# Fitting a nanobody to a bacterial diphosphokinase

How do you grip a surface that mixes charged side chains with greasy ones? Burying a charge is costly without a partner, while nonpolar groups need a close fit. That is the problem at this site on bacterial 2-amino-4-hydroxy-6-hydroxymethyldihydropteridine diphosphokinase, an enzyme of folate synthesis. Every structure and outcome we discuss is computed, with nothing measured.

Our target: MIFIGLGSSVGDAQAYFDQAQKLLKISSIEVLQQSKPLRNPPQGGVAKNEFTNAVWEIAFPETKWEKINWILLPKWRREKLKALKLLKILQSCENVCARSREKRWDDRTLDLDILMFHAIRINSHHLTIPHPLIPERNFVLLPWQELVDKNFEIPKFGKISDLIQRLND

Our starting nanobody: EVQLVESGGGLVQAGGSLRLSCAASGSFFSISPVGWYRQAPGKQRVVVASINVFGDTEYSNSVKGRFTISRDNAKNTVYLQMNSLKPEDTAVYYCWLGLGLGSDYWGQGTQVTVSS

Backbone model:
Amino acid sequence: MIFIGLGSSVGDAQAYFDQAQKLLKISSIEVLQQSKPLRNPPQGGVAKNEFTNAVWEIAFPETKWEKINWILLPKWRREKLKALKLLKILQSCENVCARSREKRWDDRTLDLDILMFHAIRINSHHLTIPHPLIPERNFVLLPWQELVDKNFEIPKFGKISDLIQRLND
Amino acid sequence: EVQLVESGGGLVQAGGSLRLSCAASGSFFSISPVGWYRQAPGKQRVVVASINVFGDTEYSNSVKGRFTISRDNAKNTVYLQMNSLKPEDTAVYYCWLGLGLGSDYWGQGTQVTVSS
């Protein structure tokens, strides 16, 4: 199971989410499930715009070329390589959406973050998976809970229901 | 929490150069895209340059060929080398770090003034 977080602070967040889905499909990434968009008040004292957040479950299978060229690699290394490819694709999608160029700083067209990539843990200088801020963000956990069982466990962090309850305490 | 501290601003004559630095506290710098924005008097804050975790850079059209962004993950620092400065580059320059999941961090800003 692969989960990504989405965010946009522009007025038509759904248009950017729809564009992201089209761009991901070009890279052979299928969206399996989508949470309802969650509107949030601005976070961090300078921002003026509300954020819209969502969580998607995606499929990103190995290509035929990858299966052949990675045949000698252990599963954890193949998954790490695939996660790094996903990161690069997500950043490319953000850049396409941000090509409005001289846009205002307080407008985020599209943010895409890897939340979880199967059961792996990555802590490299390029990438940390699961995302380190998951336990601190109700606007990630609440949309995510729509897509999974109440007993769903996030690697490193434990049950999603427990994480949500800790934020309410 | 991430704190960002800019330095290197000042007064410079047109055609001159400045190098801005932004030091980040905390352990998330290397996994985050980082960049520079600027706000001229009476204008909105706009992007100048950004650099992702892979070292890919993006520049606004107004600064392409004159400005260079770089990062040093060992020092948790992002730089902006500004060459061939013009009076229109006069602004407060802000460091930005995008940790994701709604977590944008900003510095307090450093003034750059380009005299004719």

Numbering runs sequentially along each chain, without an antibody scheme. Each trial mutates the nanobody and is compared with the parent, the best design so far.

## 1. F54E

We begin with F54E in CDR2, where the phenylalanine rests against target L87, K88, Q91 and H126. The computed result is weaker binding. No reliable pose emerges, but a carboxylate probably replaces the ring's packing poorly, even near a lysine.

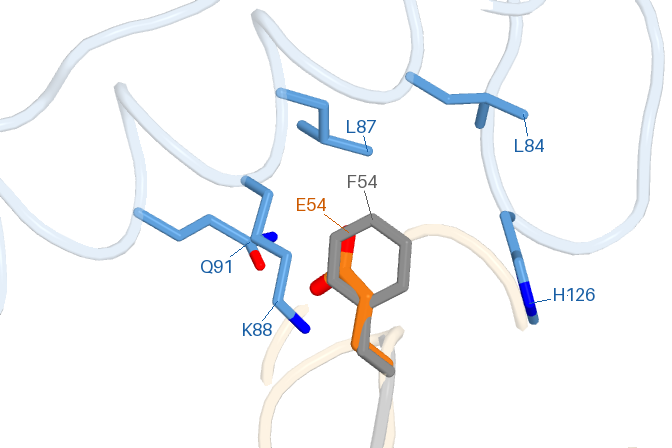
F54E is overlaid on the parent's pose near target L87, K88, Q91 and H126, with the old side chain gray, the new one orange and target residues blue. Throughout, dashed lines are the polar contacts of just the one model drawn; only those that persist from model to model count as bonds in the text.

## 2. L99F

L99F changes a CDR3 leucine that touches target L133 and hydrogen-bonds through its backbone to H131. Predicted affinity goes down. The placement is uncertain; perhaps the ring is too bulky to preserve that backbone bond.

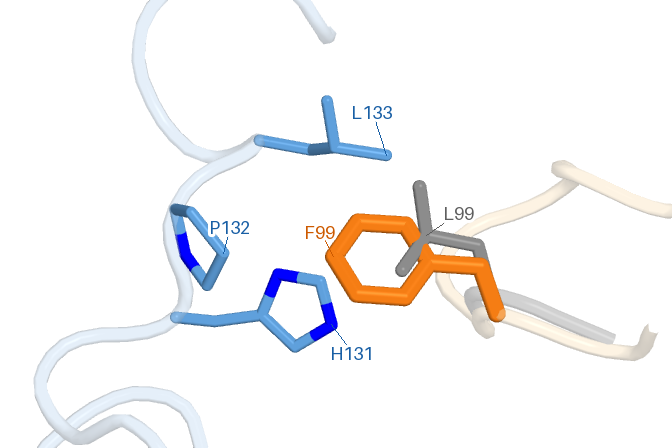
L99F is shown with target H131, P132 and L133.

## 3. S30T

In CDR1 we try S30T, where serine lies against target H125 and hydrogen-bonds to its backbone. Predicted affinity stays about level. Threonine keeps both interactions, presumably because it keeps the hydroxyl. We stay with serine.

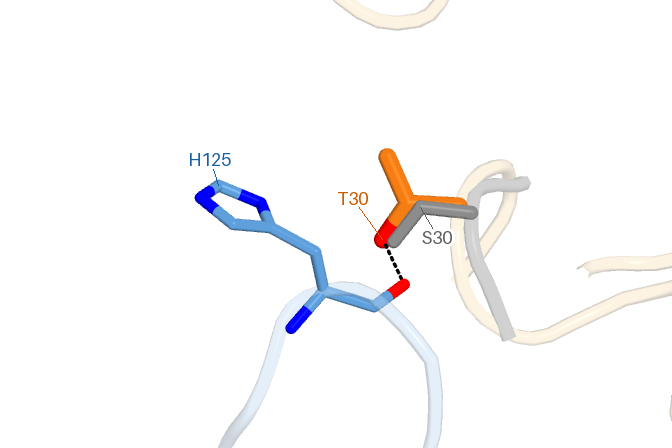
S30T is shown with target H125.

## 4. G98N

G98N adds a side chain to a CDR3 glycine with no lasting target contact. In short, binding is likely better. Asparagine only grazes target D111, while nanobody Q44 gains a hydrogen bond to target R104, so the benefit may be indirect. G98N joins the parent.

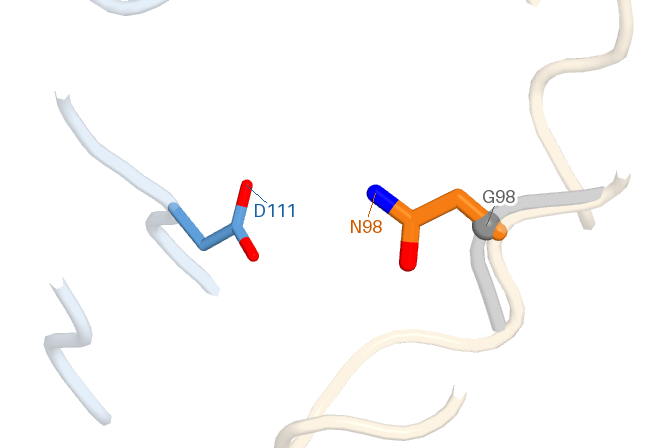
G98N is shown with target D111.

## 5. E58T

E58T removes a CDR2 glutamate that forms a salt bridge with target R99. The variant is predicted to bind about as well. Threonine makes no consistent contact, though nanobody S30 picks up packing on target H125. The bridge apparently contributes little overall, and the parent stands.

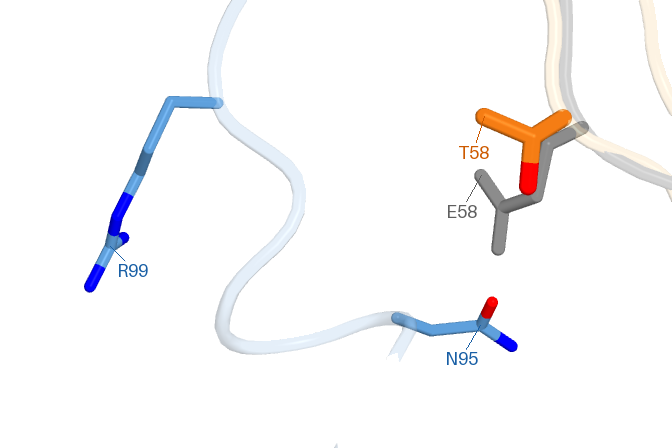
E58T is shown with target N95 and R99.

## 6. I31Y

Back in CDR1, I31Y replaces an isoleucine nestled against target H126 and L127. The calculation gives much weaker binding. With no dependable pose, we can only suspect that tyrosine is too long for this spot.

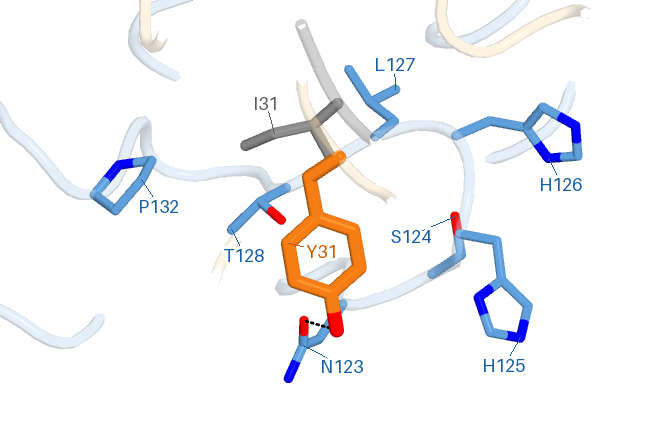
I31Y is shown with target N123 through T128 and P132.

## 7. F54T

F54T puts a small, branched residue where the parent's ring meets target L87, K88 and H126. Predicted affinity drops sharply, and the complex is poorly defined. Threonine adds no charge, so lost ring packing is the likelier explanation.

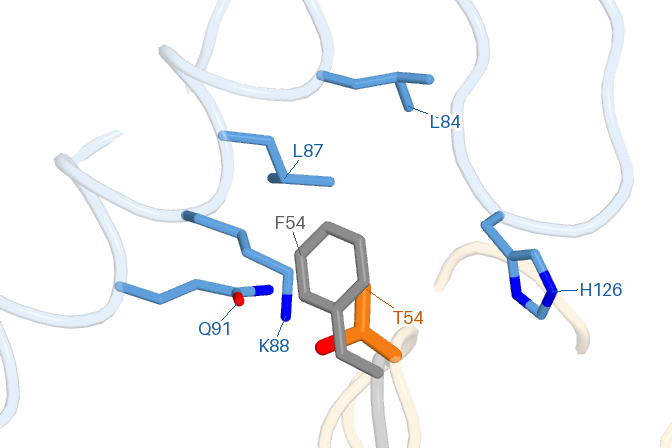
F54T is shown with target L84, L87, K88, Q91 and H126.

## 8. Y105S

Y105S trims a CDR3 tyrosine that has no persistent target contact. Modelled affinity holds roughly steady. Serine makes none either, and although nanobody L99 loses its packing on target L133, position 105 seems peripheral. The parent keeps tyrosine.

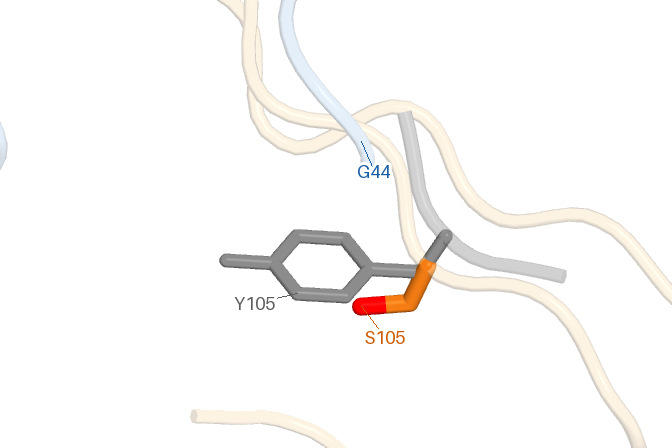
Y105S is shown with target G44.

## 9. V53Y

V53Y enlarges a CDR2 valine that leans on target H126. The upshot is likely much worse binding. No trustworthy pose results; the ring may crowd the space between that histidine and the neighboring helix.

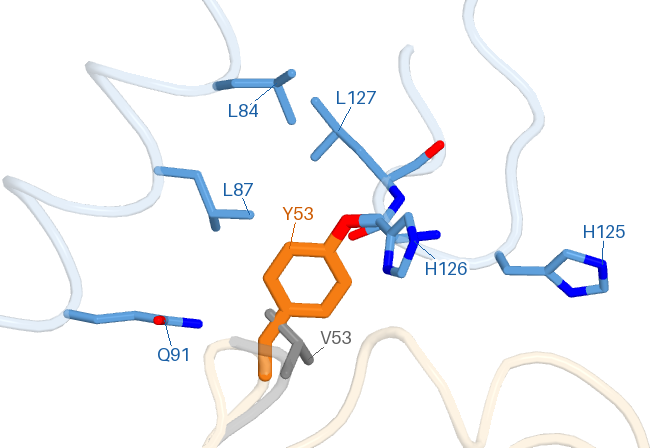
V53Y is shown with target L84, L87, Q91 and H125 through L127.

## 10. G100S

G100S alters a CDR3 glycine that just brushes target D113, H131 and L133. This variant is predicted to bind far worse and has no convincing placement. The loop may need glycine's backbone freedom or its lack of a side chain.

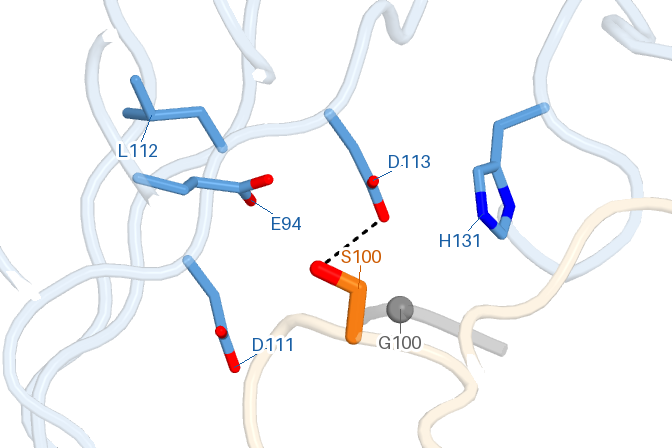
G100S is shown with target E94, D111, D113 and H131.

## 11. L101F

Next door we try L101F. The leucine packs among target D113, L115, H131, L133, R137 and V140, and its backbone hydrogen-bonds to D113 and R137. Computed binding weakens. The pose is unresolved, but a rigid ring plausibly overfills this pocket.

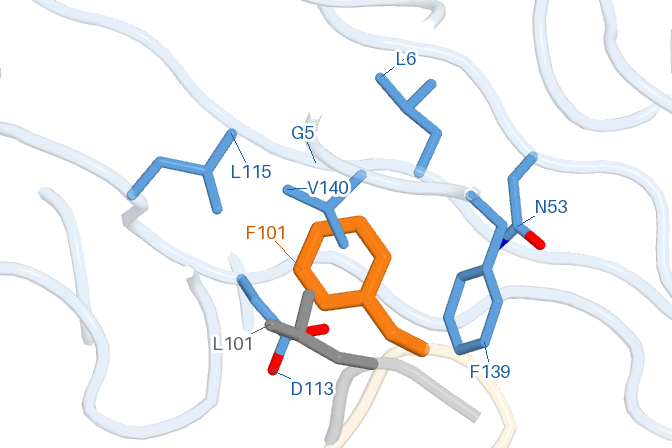
L101F is shown with target D113, L115, F139 and V140.

## 12. G100L

G100L puts a larger, nonpolar group at the glycine that skims target D113, H131 and L133. Predicted affinity goes down.

Leucine packs against those residues plus target I134 and V140, and nanobody F28, I31 and V53 gain contacts. But framework Q44 lets go of target R104, and framework R45 loses its backbone hydrogen bond to target W105. As with serine, a side chain here may disturb how the nanobody sits.

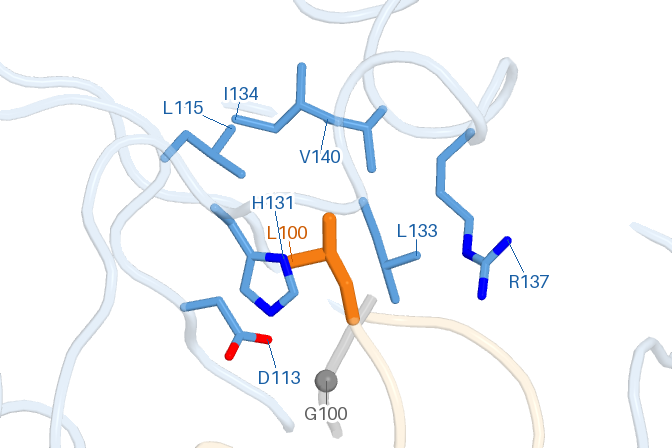
G100L is shown with target D113, H131, L133, I134 and V140.

## 13. F54S

F54S swaps the ring lying on target L87, K88 and H126 for a small polar group. Predicted affinity falls steeply, with no reliable pose. Glutamate, threonine and serine together suggest that this patch needs broad nonpolar coverage.

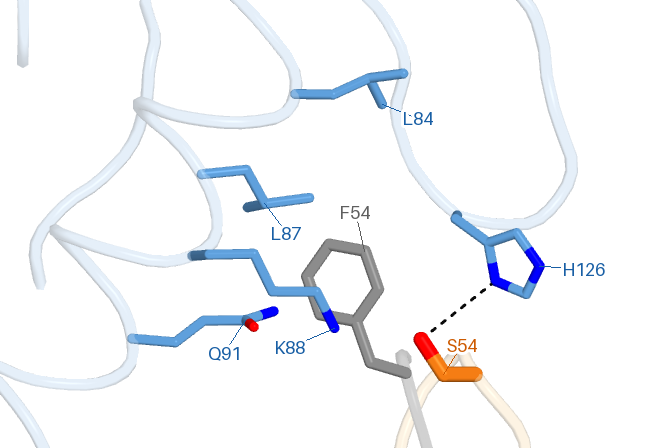
F54S is shown with target L84, L87, K88, Q91 and H126.

## 14. F28S

F28S removes a CDR1 ring that rests on target P132. Put briefly, binding is likely worse. Serine holds no steady contact. Aromatic faces pack well on proline, and that is probably what we lose.

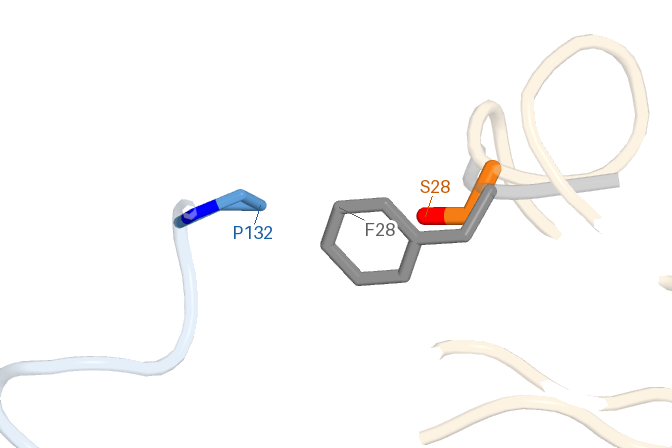
F28S is shown with target P132.

## 15. E58L

E58L replaces the glutamate paired with target R99 by a nonpolar residue. The variant is predicted to bind better.

Leucine packs against target N95 and R99. Nanobody V53 gains a backbone hydrogen bond to target Q91, while nanobody R45 loses its own to target W105. Since threonine changed little, the gain probably comes from leucine's reach and packing more than from removing the charge. We carry E58L forward.

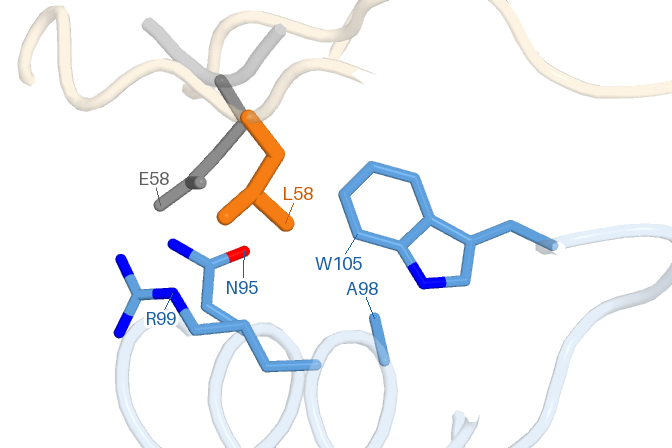
E58L is shown with target N95, A98, R99 and W105.

## 16. P33K

P33K changes a CDR1 proline that only lightly touches target Q91. The calculation gives much tighter binding. Lysine forms salt bridges with target E94 and D111, and nanobody F54 now reaches target L84. A long, positive side chain seems to satisfy acidic groups that proline left unused. P33K enters the parent.

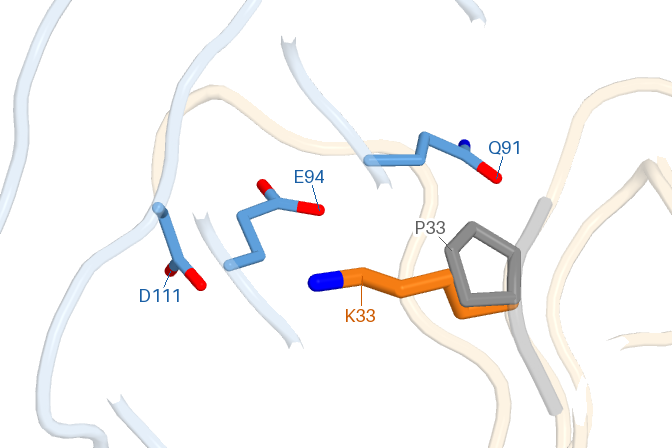
P33K is shown with target Q91, E94 and D111.

## 17. F28Y

F28Y adds a hydroxyl to the ring on target P132. Predicted affinity is essentially flat. Tyrosine keeps that packing, although nanobody F54 slips off target L84. Given the serine result, the ring seems to be what matters. We keep phenylalanine.

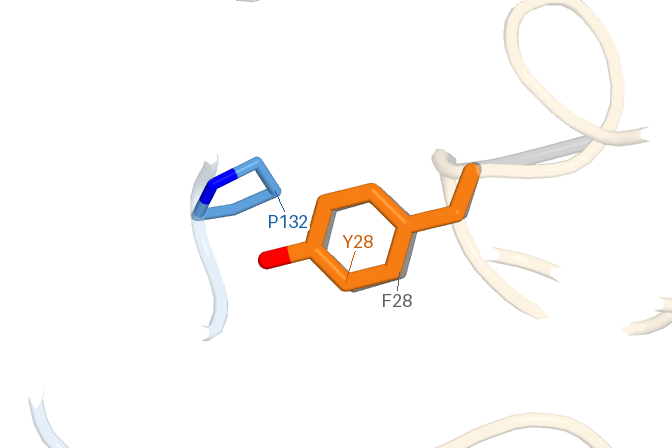
F28Y is shown with target P132.

## 18. L101I

L101I moves the branch point of the leucine that sits among target D113, L115, H131, L133, I134 and V140. Predicted affinity stays about level. Isoleucine retains the backbone hydrogen bonds to target D113 and R137, losing packing on L115 and I134 but adding it on R137. The pocket apparently accepts either isomer, and leucine stays.

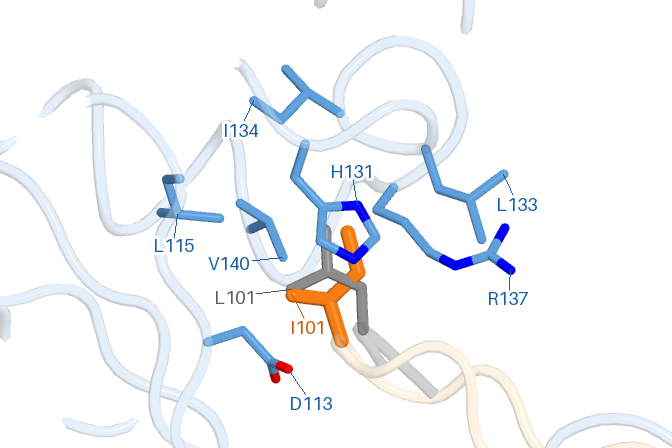
L101I is shown with target D113, L115, H131, L133, I134, R137 and V140.

## What this target wants

The best design carries G98N, E58L and P33K. It has a confidently modelled interface and is predicted to bind far better than the starting nanobody.

Its sequence: EVQLVESGGGLVQAGGSLRLSCAASGSFFSISKVGWYRQAPGKQRVVVASINVFGDTLYSNSVKGRFTISRDNAKNTVYLQMNSLKPEDTAVYYCWLNLGLGSDYWGQGTQVTVSS

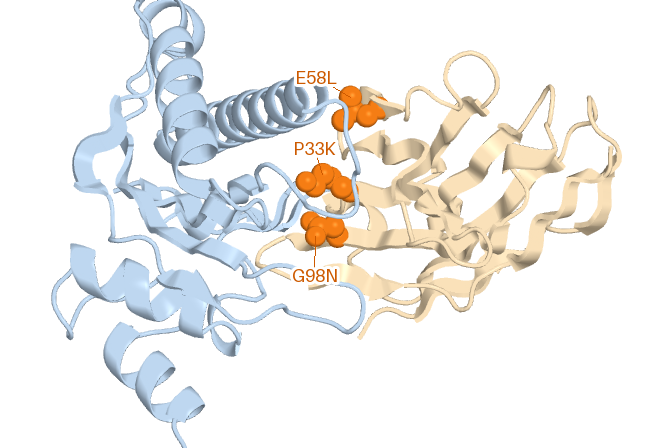
The final complex shows the target in pale blue, the nanobody in pale orange and the mutated side chains as orange spheres.

The predictions favor lysine at nanobody position 33, facing target E94 and D111, and leucine at 58, against target N95 and R99. Asparagine is favored at 98, though its direct contacts do not explain why.

They also favor keeping aromatic rings at nanobody 54, on the target's L87, K88 and H126 patch, and at 28, on target P132. Leucine or isoleucine suits 101, whose backbone bonds to target D113 and R137, and glycine suits 100. Position 30 accepts serine or threonine, and 105 tolerates serine.

What the predictions disfavor is trading the rings at 28 and 54 for small polar or acidic residues, adding a side chain at 100, or putting aromatic bulk in place of the aliphatic residues at 31, 53, 99 and 101.